The binder covers a mostly helical face of a DUF982 domain-containing protein from Brucellaceae, where leucine, isoleucine and tyrosine side chains lie among charged residues. It is a 122-residue nanobody, numbered sequentially along its chain.

Target sequence: MPFRGNKYQGTYAPEDLRVLQVAYNRCCAVLDRCPTTHEDKEILARAIIRTYVSGAHDPDKIAEIVAKLELARV

Starting nanobody: QVQLQESGGGLVQAGGSLRLSCAASGTIDDVDMMGWYRQAPGKERELVAGIASDGGTNYADSVKGRFTISRDNAKNTVYLQMNSLKPEDTAVYYCAVLSIGDGDDVIFLFYWGQGTQVTVSS

Computed backbone of the complex, before any changes:
Amino acid sequence: MPFRGNKYQGTYAPEDLRVLQVAYNRCCAVLDRCPTTHEDKEILARAIIRTYVSGAHDPDKIAEIVAKLELARV
Amino acid sequence: QVQLQESGGGLVQAGGSLRLSCAASGTIDDVDMMGWYRQAPGKERELVAGIASDGGTNYADSVKGRFTISRDNAKNTVYLQMNSLKPEDTAVYYCAVLSIGDGDDVIFLFYWGQGTQVTVSS
């Protein structure tokens, strides 16, 4: 199941967007945060993007890396 | 709605250089990643280079040392300097933009342009 509601925009959505969304949702689950309403959602989403751009493309691994970074930040 | 305007593609001899530009316009609040993908005939699209809003960069192994990505955050514009071009770099190059949306079910918004052809002759 790719993105629920299929609400993402642009000329088309590549597989990379699916990986990012899955990683983000898993990271939020690990941190027990609402993915759409938490006050730091943008900080977390940017960390997901940075980790992805740096070469990690497995969503479970990305979520693990970012959750550890986020716990250290707060 | 986001529009991407790519420029700088063309025909160049091997060893030559090109500089690609992509300006993002429209209703964009924040652009969190910009980058370039390419697709050669008969091959899958691949990430060439990406740059995050904080300046962090990533490059495909095949272009490291030859290509440099940069961005102008004030203009929401990304550049790809391509040096020491090889025939293997021949592809359609696509600008890509990722921003953070505020939607209930989707947090990432991903956009691309129509592509610009780069052809490297031997």

All structures here are predictions, and every effect on binding is computed from them rather than measured.

Step 1 makes the replacement D32E in CDR1, where the aspartate lies against target R46 and I49 and forms a salt bridge with R46. Predicted affinity is flat, so the starting design remains the current lead. Glutamate keeps the charge, which may be enough, but the model cannot place this variant reliably.

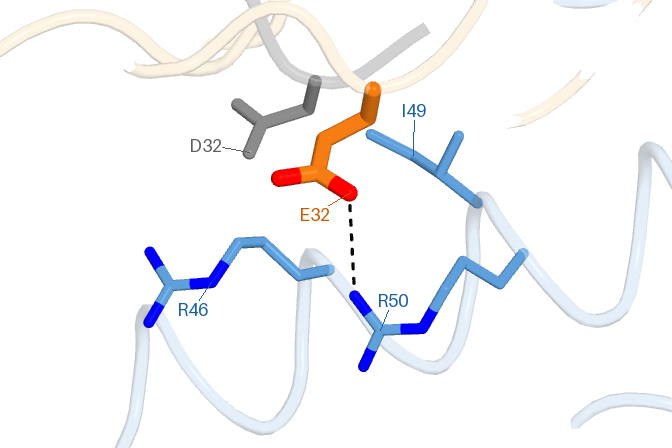
D32E near target R46, I49 and R50, with the old side chain gray, the new one orange and target residues blue. Here and below, any dashes link polar atoms that lie close in one sampled model; some don't hold up in repeat predictions, and the text doesn't count them.

Step 2 tries D102S at a CDR3 position with no lasting target contact. The binder is expected to bind just as before, and the lead stands. The pose is uncertain, though the aspartate had little to lose.

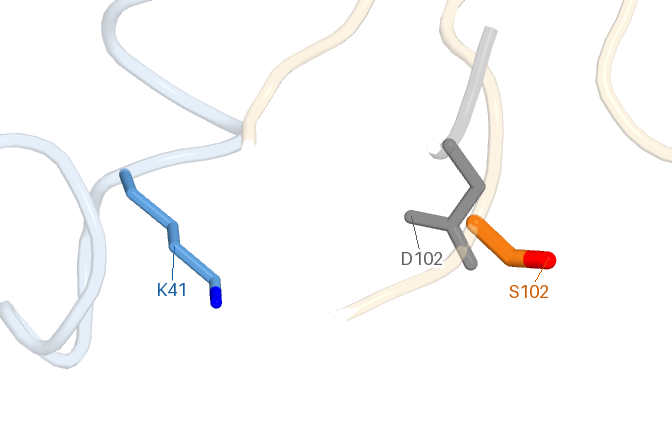
D102S near target K41.

Step 3 combines D54N/F108M/Y111I. In CDR2, D54 pairs with target R50; in CDR3, F108 nestles among target L17, L20, Q21, Y24, A45 and I49, while Y111 has no regular partner. The prediction is a loss in affinity, and the variant is dropped. No dependable pose emerges, but giving up both a charge pair and a well-surrounded ring is a plausible cause.

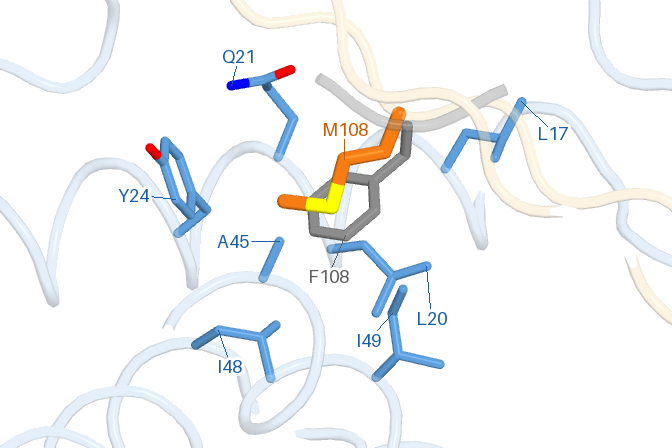
F108M among target L17, L20, Q21, Y24, A45, I48 and I49.

Step 4, G103S/F108R/Y111H, changes the same ring and two residues without stable contacts. Computed affinity is lower, so the lead is unchanged. The pose is again unresolved; arginine would probably sit poorly in such a nonpolar patch.

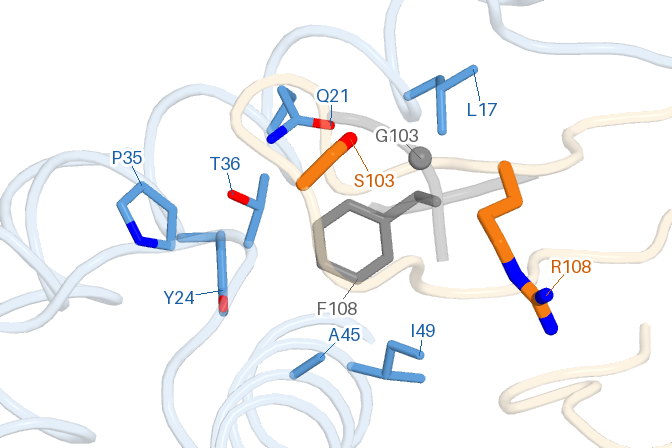
F108R and G103S laid onto the earlier pose, with target L17, Q21, Y24, P35, T36, A45 and I49.

Step 5 is D32E/D105P/L109I. D32 pairs with target R46, D105 grazes target R4 and T36, and L109 rests on target Q9. The modelled complex is about as tight as the lead's, and nothing is kept. Without a trustworthy pose, we can only note that these changes are conservative or peripheral.

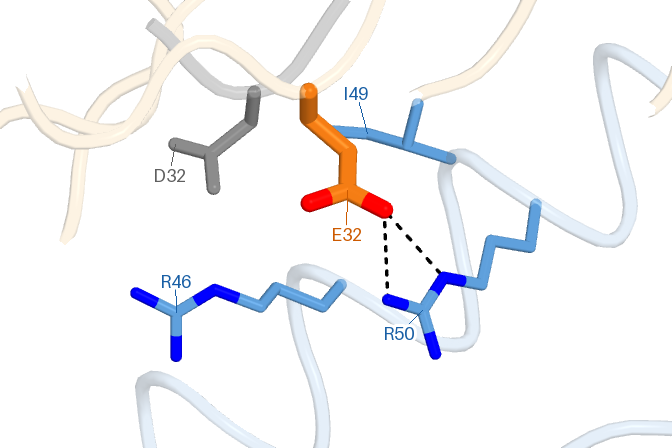
D32E beside target R46, I49 and R50.

Step 6 brings N58F/D105S/F108M. N58 hydrogen-bonds to the backbone of target V53 and touches V53 and S54, D105 is marginal, and F108 fills its patch. This variant is predicted to rank below the lead and is set aside. Its placement is uncertain, but the loss of the F108 ring is a recurring suspect.

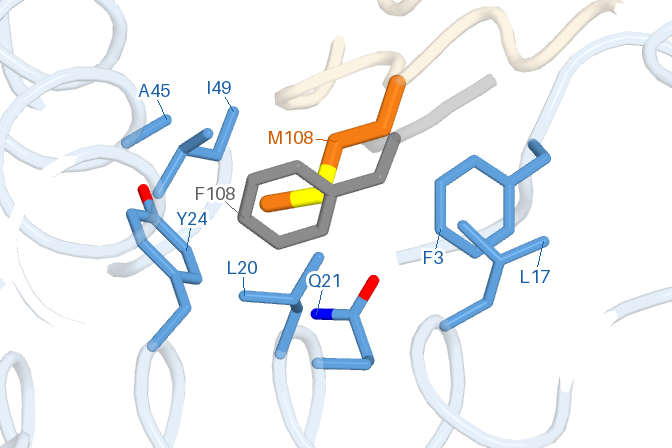
F108M with target F3, L17, L20, Q21, Y24, A45 and I49.

Step 7 is I100L/I107L/F110M. I100 contacts target A45 and I49, I107 brushes target Q21, and F110 covers target P14 and L17. Predicted affinity is level, and the lead stays. These positions may tolerate other hydrophobic shapes, although there is no firm pose to confirm it.

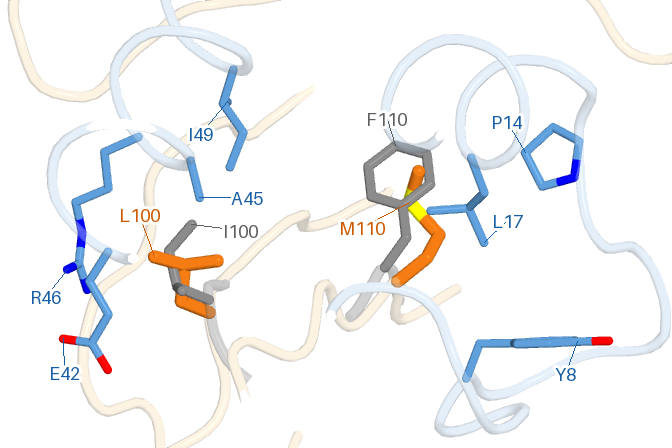
F110M and I100L with target Y8, P14, L17, E42, A45, R46 and I49.

Step 8, N58G, removes the side chain that hydrogen-bonds to the backbone of target V53. The binder is predicted to bind more avidly and becomes the current lead. G58 only skims V53, while framework L47 now meets target Y52. Perhaps the smaller residue lets the framework settle closer, which would be worth more than the hydrogen bond.

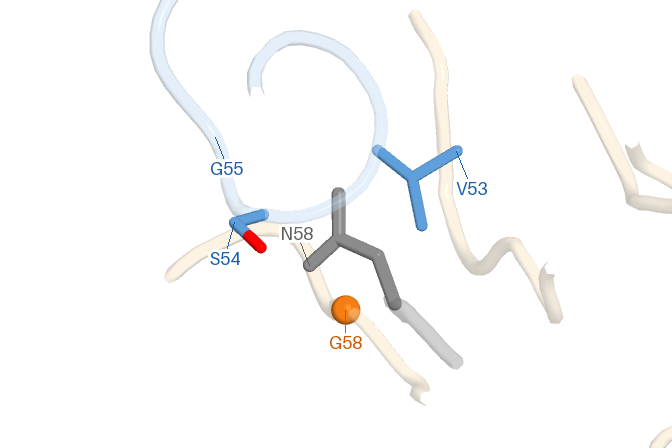
N58G beside target V53, S54 and G55.

Step 9 adds D32E/A52L/V106I. D32 pairs with target R46, A52 hardly reaches target R50, and V106 lies on target Y24 and K41. The model shows a gain in predicted affinity, and all three carry forward. E32 now bridges to both R46 and R50, and L52 leans on target R50 and V53. I106 extends to target E42 and A45, with a backbone hydrogen bond to target Q21, though framework Y37 loses its packing on target D16. Longer side chains seem to fill gaps, but the credit is shared, and D32E alone was neutral earlier.

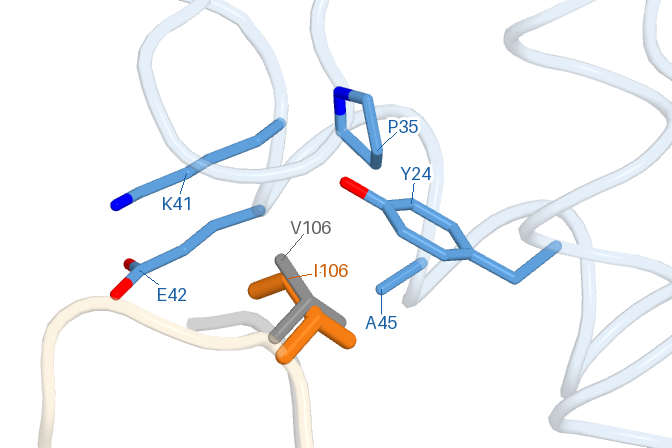
V106I among target Y24, P35, K41, E42 and A45.

Step 10 is L98F/F108Y. L98 sits on target L20 and I49, next to the patch holding F108. Predicted affinity is lower, and the lead is retained. The pose shifts: F98 finds no consistent partner, Y108 only grazes target F3 and R4, and I100 leaves target I49. The extra bulk, the hydroxyl or both may not fit this snug region.

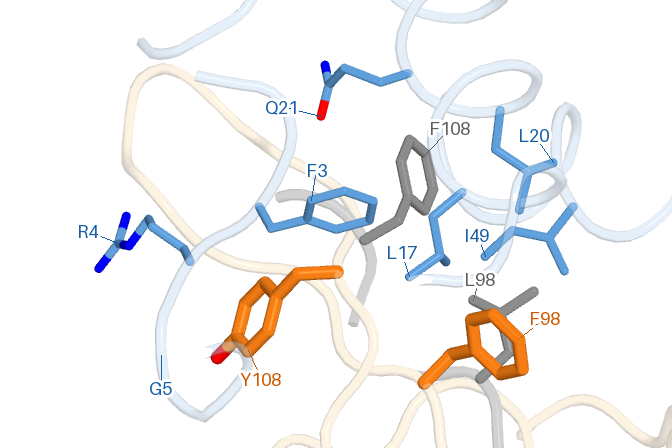
F108Y and L98F with target F3, R4, G5, L17, L20, Q21 and I49.

Step 11 tries D104G, where the backbone hydrogen-bonds to target K41. The complex is modelled as equally tight, so the lead stays. Glycine keeps that bond, suggesting the side chain is dispensable, and F110 picks up target L20.

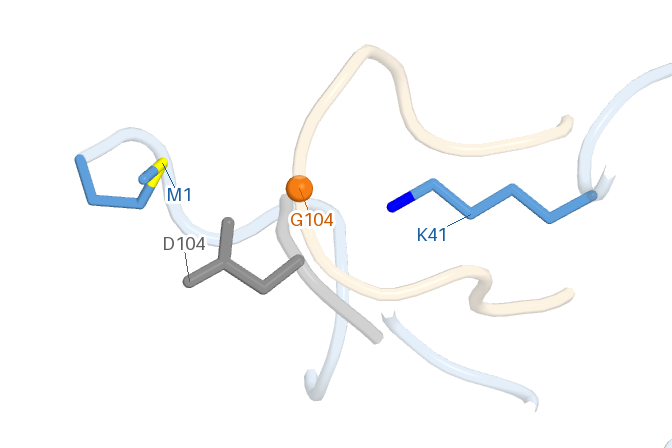
D104G near target M1 and K41.

Step 12, D104E/F108E, changes that K41 partner and the ring over target L20, Y24 and I49. It is expected to rank below the lead and is discarded. The binder moves, leaving E108 just brushing target K7, E104 without the K41 bond and L98 off L20. Burying a carboxylate in the phenylalanine's place would probably be costly.

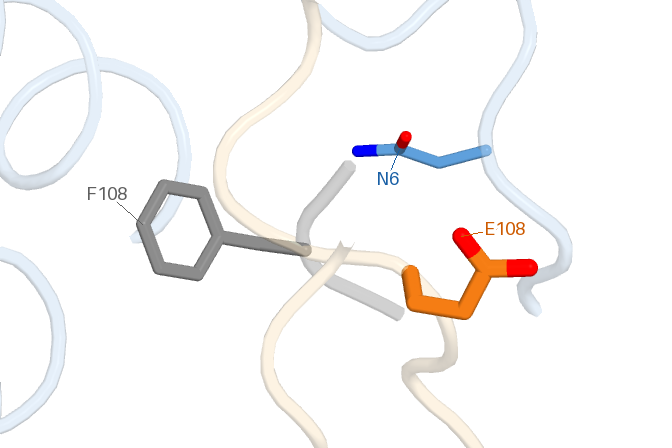
F108E near target N6, with the old binder laid onto the new pose.

Step 13 is D104G/I106V, altering the K41 partner and the isoleucine on target Y24, K41, E42 and A45. Predicted affinity is about the same, and the lead holds. Yet G104 merely skims target T36, and V106 target P2, so the contacts do not explain the tie.

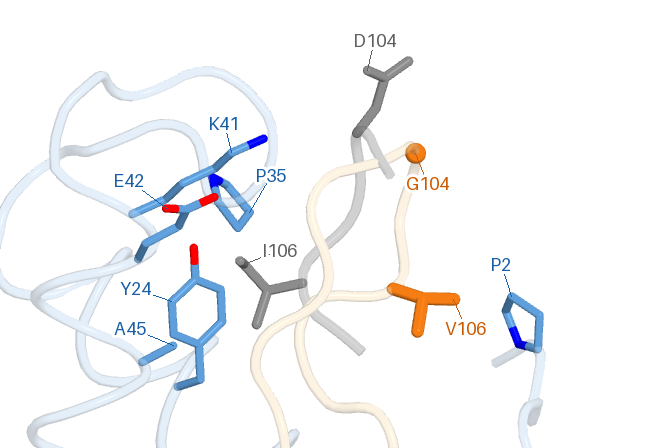
I106V and D104G with target P2, Y24, P35, K41, E42 and A45.

Step 14 combines D104G/D105P/L109I. D104 bonds to target K41, D105 rests on target T36, and L109 grazes target L17. The variant is predicted to bind more avidly, and it becomes the current lead. G104 and P105 only brush T36, and I109 has no regular contact. The gains appear elsewhere: framework R45 on target Y12, I100 on target E42 and F110 on target L20. Glycine and proline may reshape the loop, but each replacement has appeared in a neutral variant, so context seems to matter.

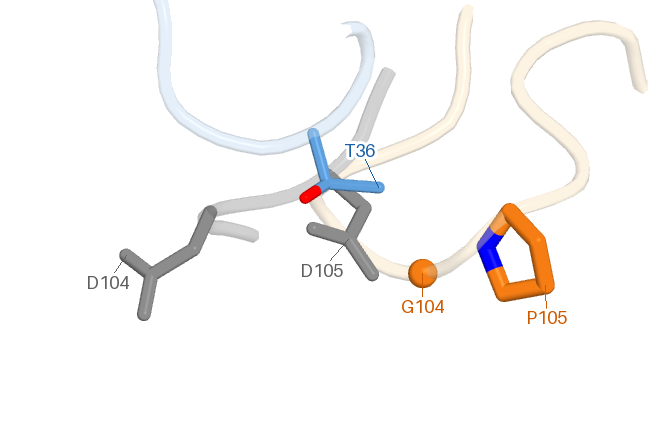
D105P and D104G near target T36, with the old binder laid onto the new pose.

Step 15 is D54E/I106M/F108Y. D54 pairs with target R50, I106 in this lead only grazes target Q21, and F108 occupies its usual patch. The predicted loss in affinity is large, and the variant is dropped. In a shifted pose, E54 scarcely reaches R50 and M106 lies on target K41 and E42. Y108 keeps target A45 and I49 but turns toward target P2, F3 and R4, while L98 loses target L20 and I100 loses E42 and A45. Losing the salt bridge and the central packing together probably accounts for it.

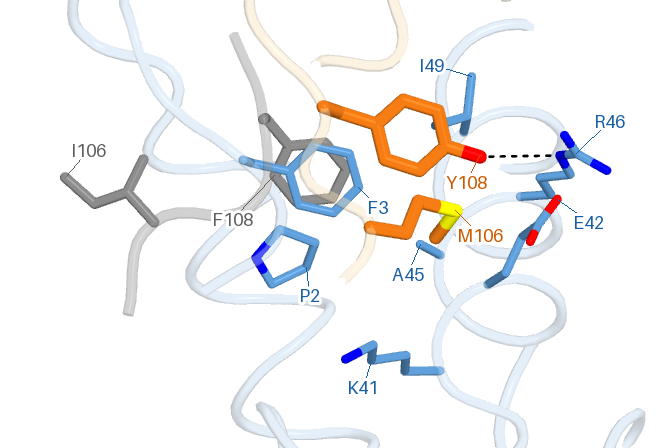
F108Y and I106M with target P2, F3, K41, E42, A45, R46 and I49.

Step 16 makes G101E/D102S, at two positions without steady contacts. Computed affinity is higher, and both are kept. E101 still has no partner, but S102 hydrogen-bonds to target E42 and, through its backbone, to target K41. A hydroxyl should suit E42 better than a like-charged aspartate. Since D102S alone was neutral at the outset, it may need E101 or the intervening changes.

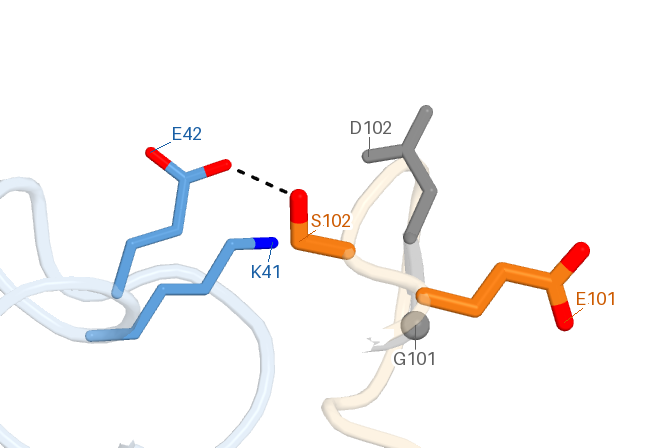
D102S and G101E beside target K41 and E42.

This is the best design overall, predicted to bind far better than the start and with a confidently modelled interface. It carries D32E/A52L/N58G/G101E/D102S/D104G/D105P/V106I/L109I.

Final sequence: QVQLQESGGGLVQAGGSLRLSCAASGTIDDVEMMGWYRQAPGKERELVAGILSDGGTGYADSVKGRFTISRDNAKNTVYLQMNSLKPEDTAVYYCAVLSIESGGPIIFIFYWGQGTQVTVSS

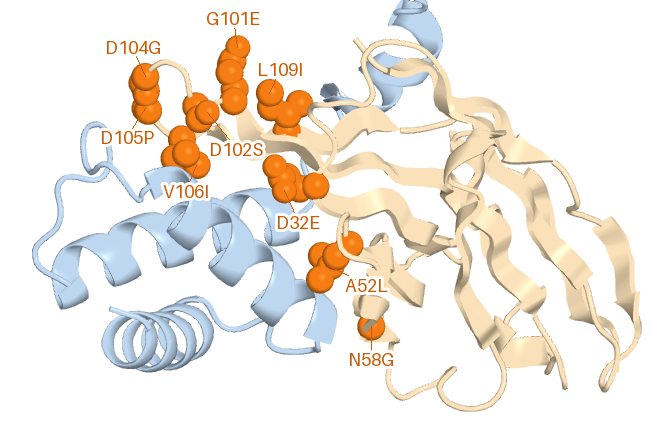
The final complex, with the target pale blue, the binder pale orange and side chains that differ from the start as orange spheres.

The predictions favor a hydrophobic CDR3 core, with F108 over target L20, Q21, Y24, A45 and I49, flanked by L98, I100, I106 and F110. Around it they favor acids at binder positions 32 and 54 facing target R46 and R50, and leucine at 52 against target V53. Glycine at 58 appears to let the framework reach target Y52. Near target K41, E42 and T36, they favor a small hydrogen-bonding residue at 102 and a glycine-proline pair at 104 and 105.

The main thing to avoid is disturbing F108: every variant with methionine, arginine, tyrosine or glutamate there is predicted to bind less well, although each carries other replacements too. With the same caveat, the predictions argue against enlarging L98 or altering D54.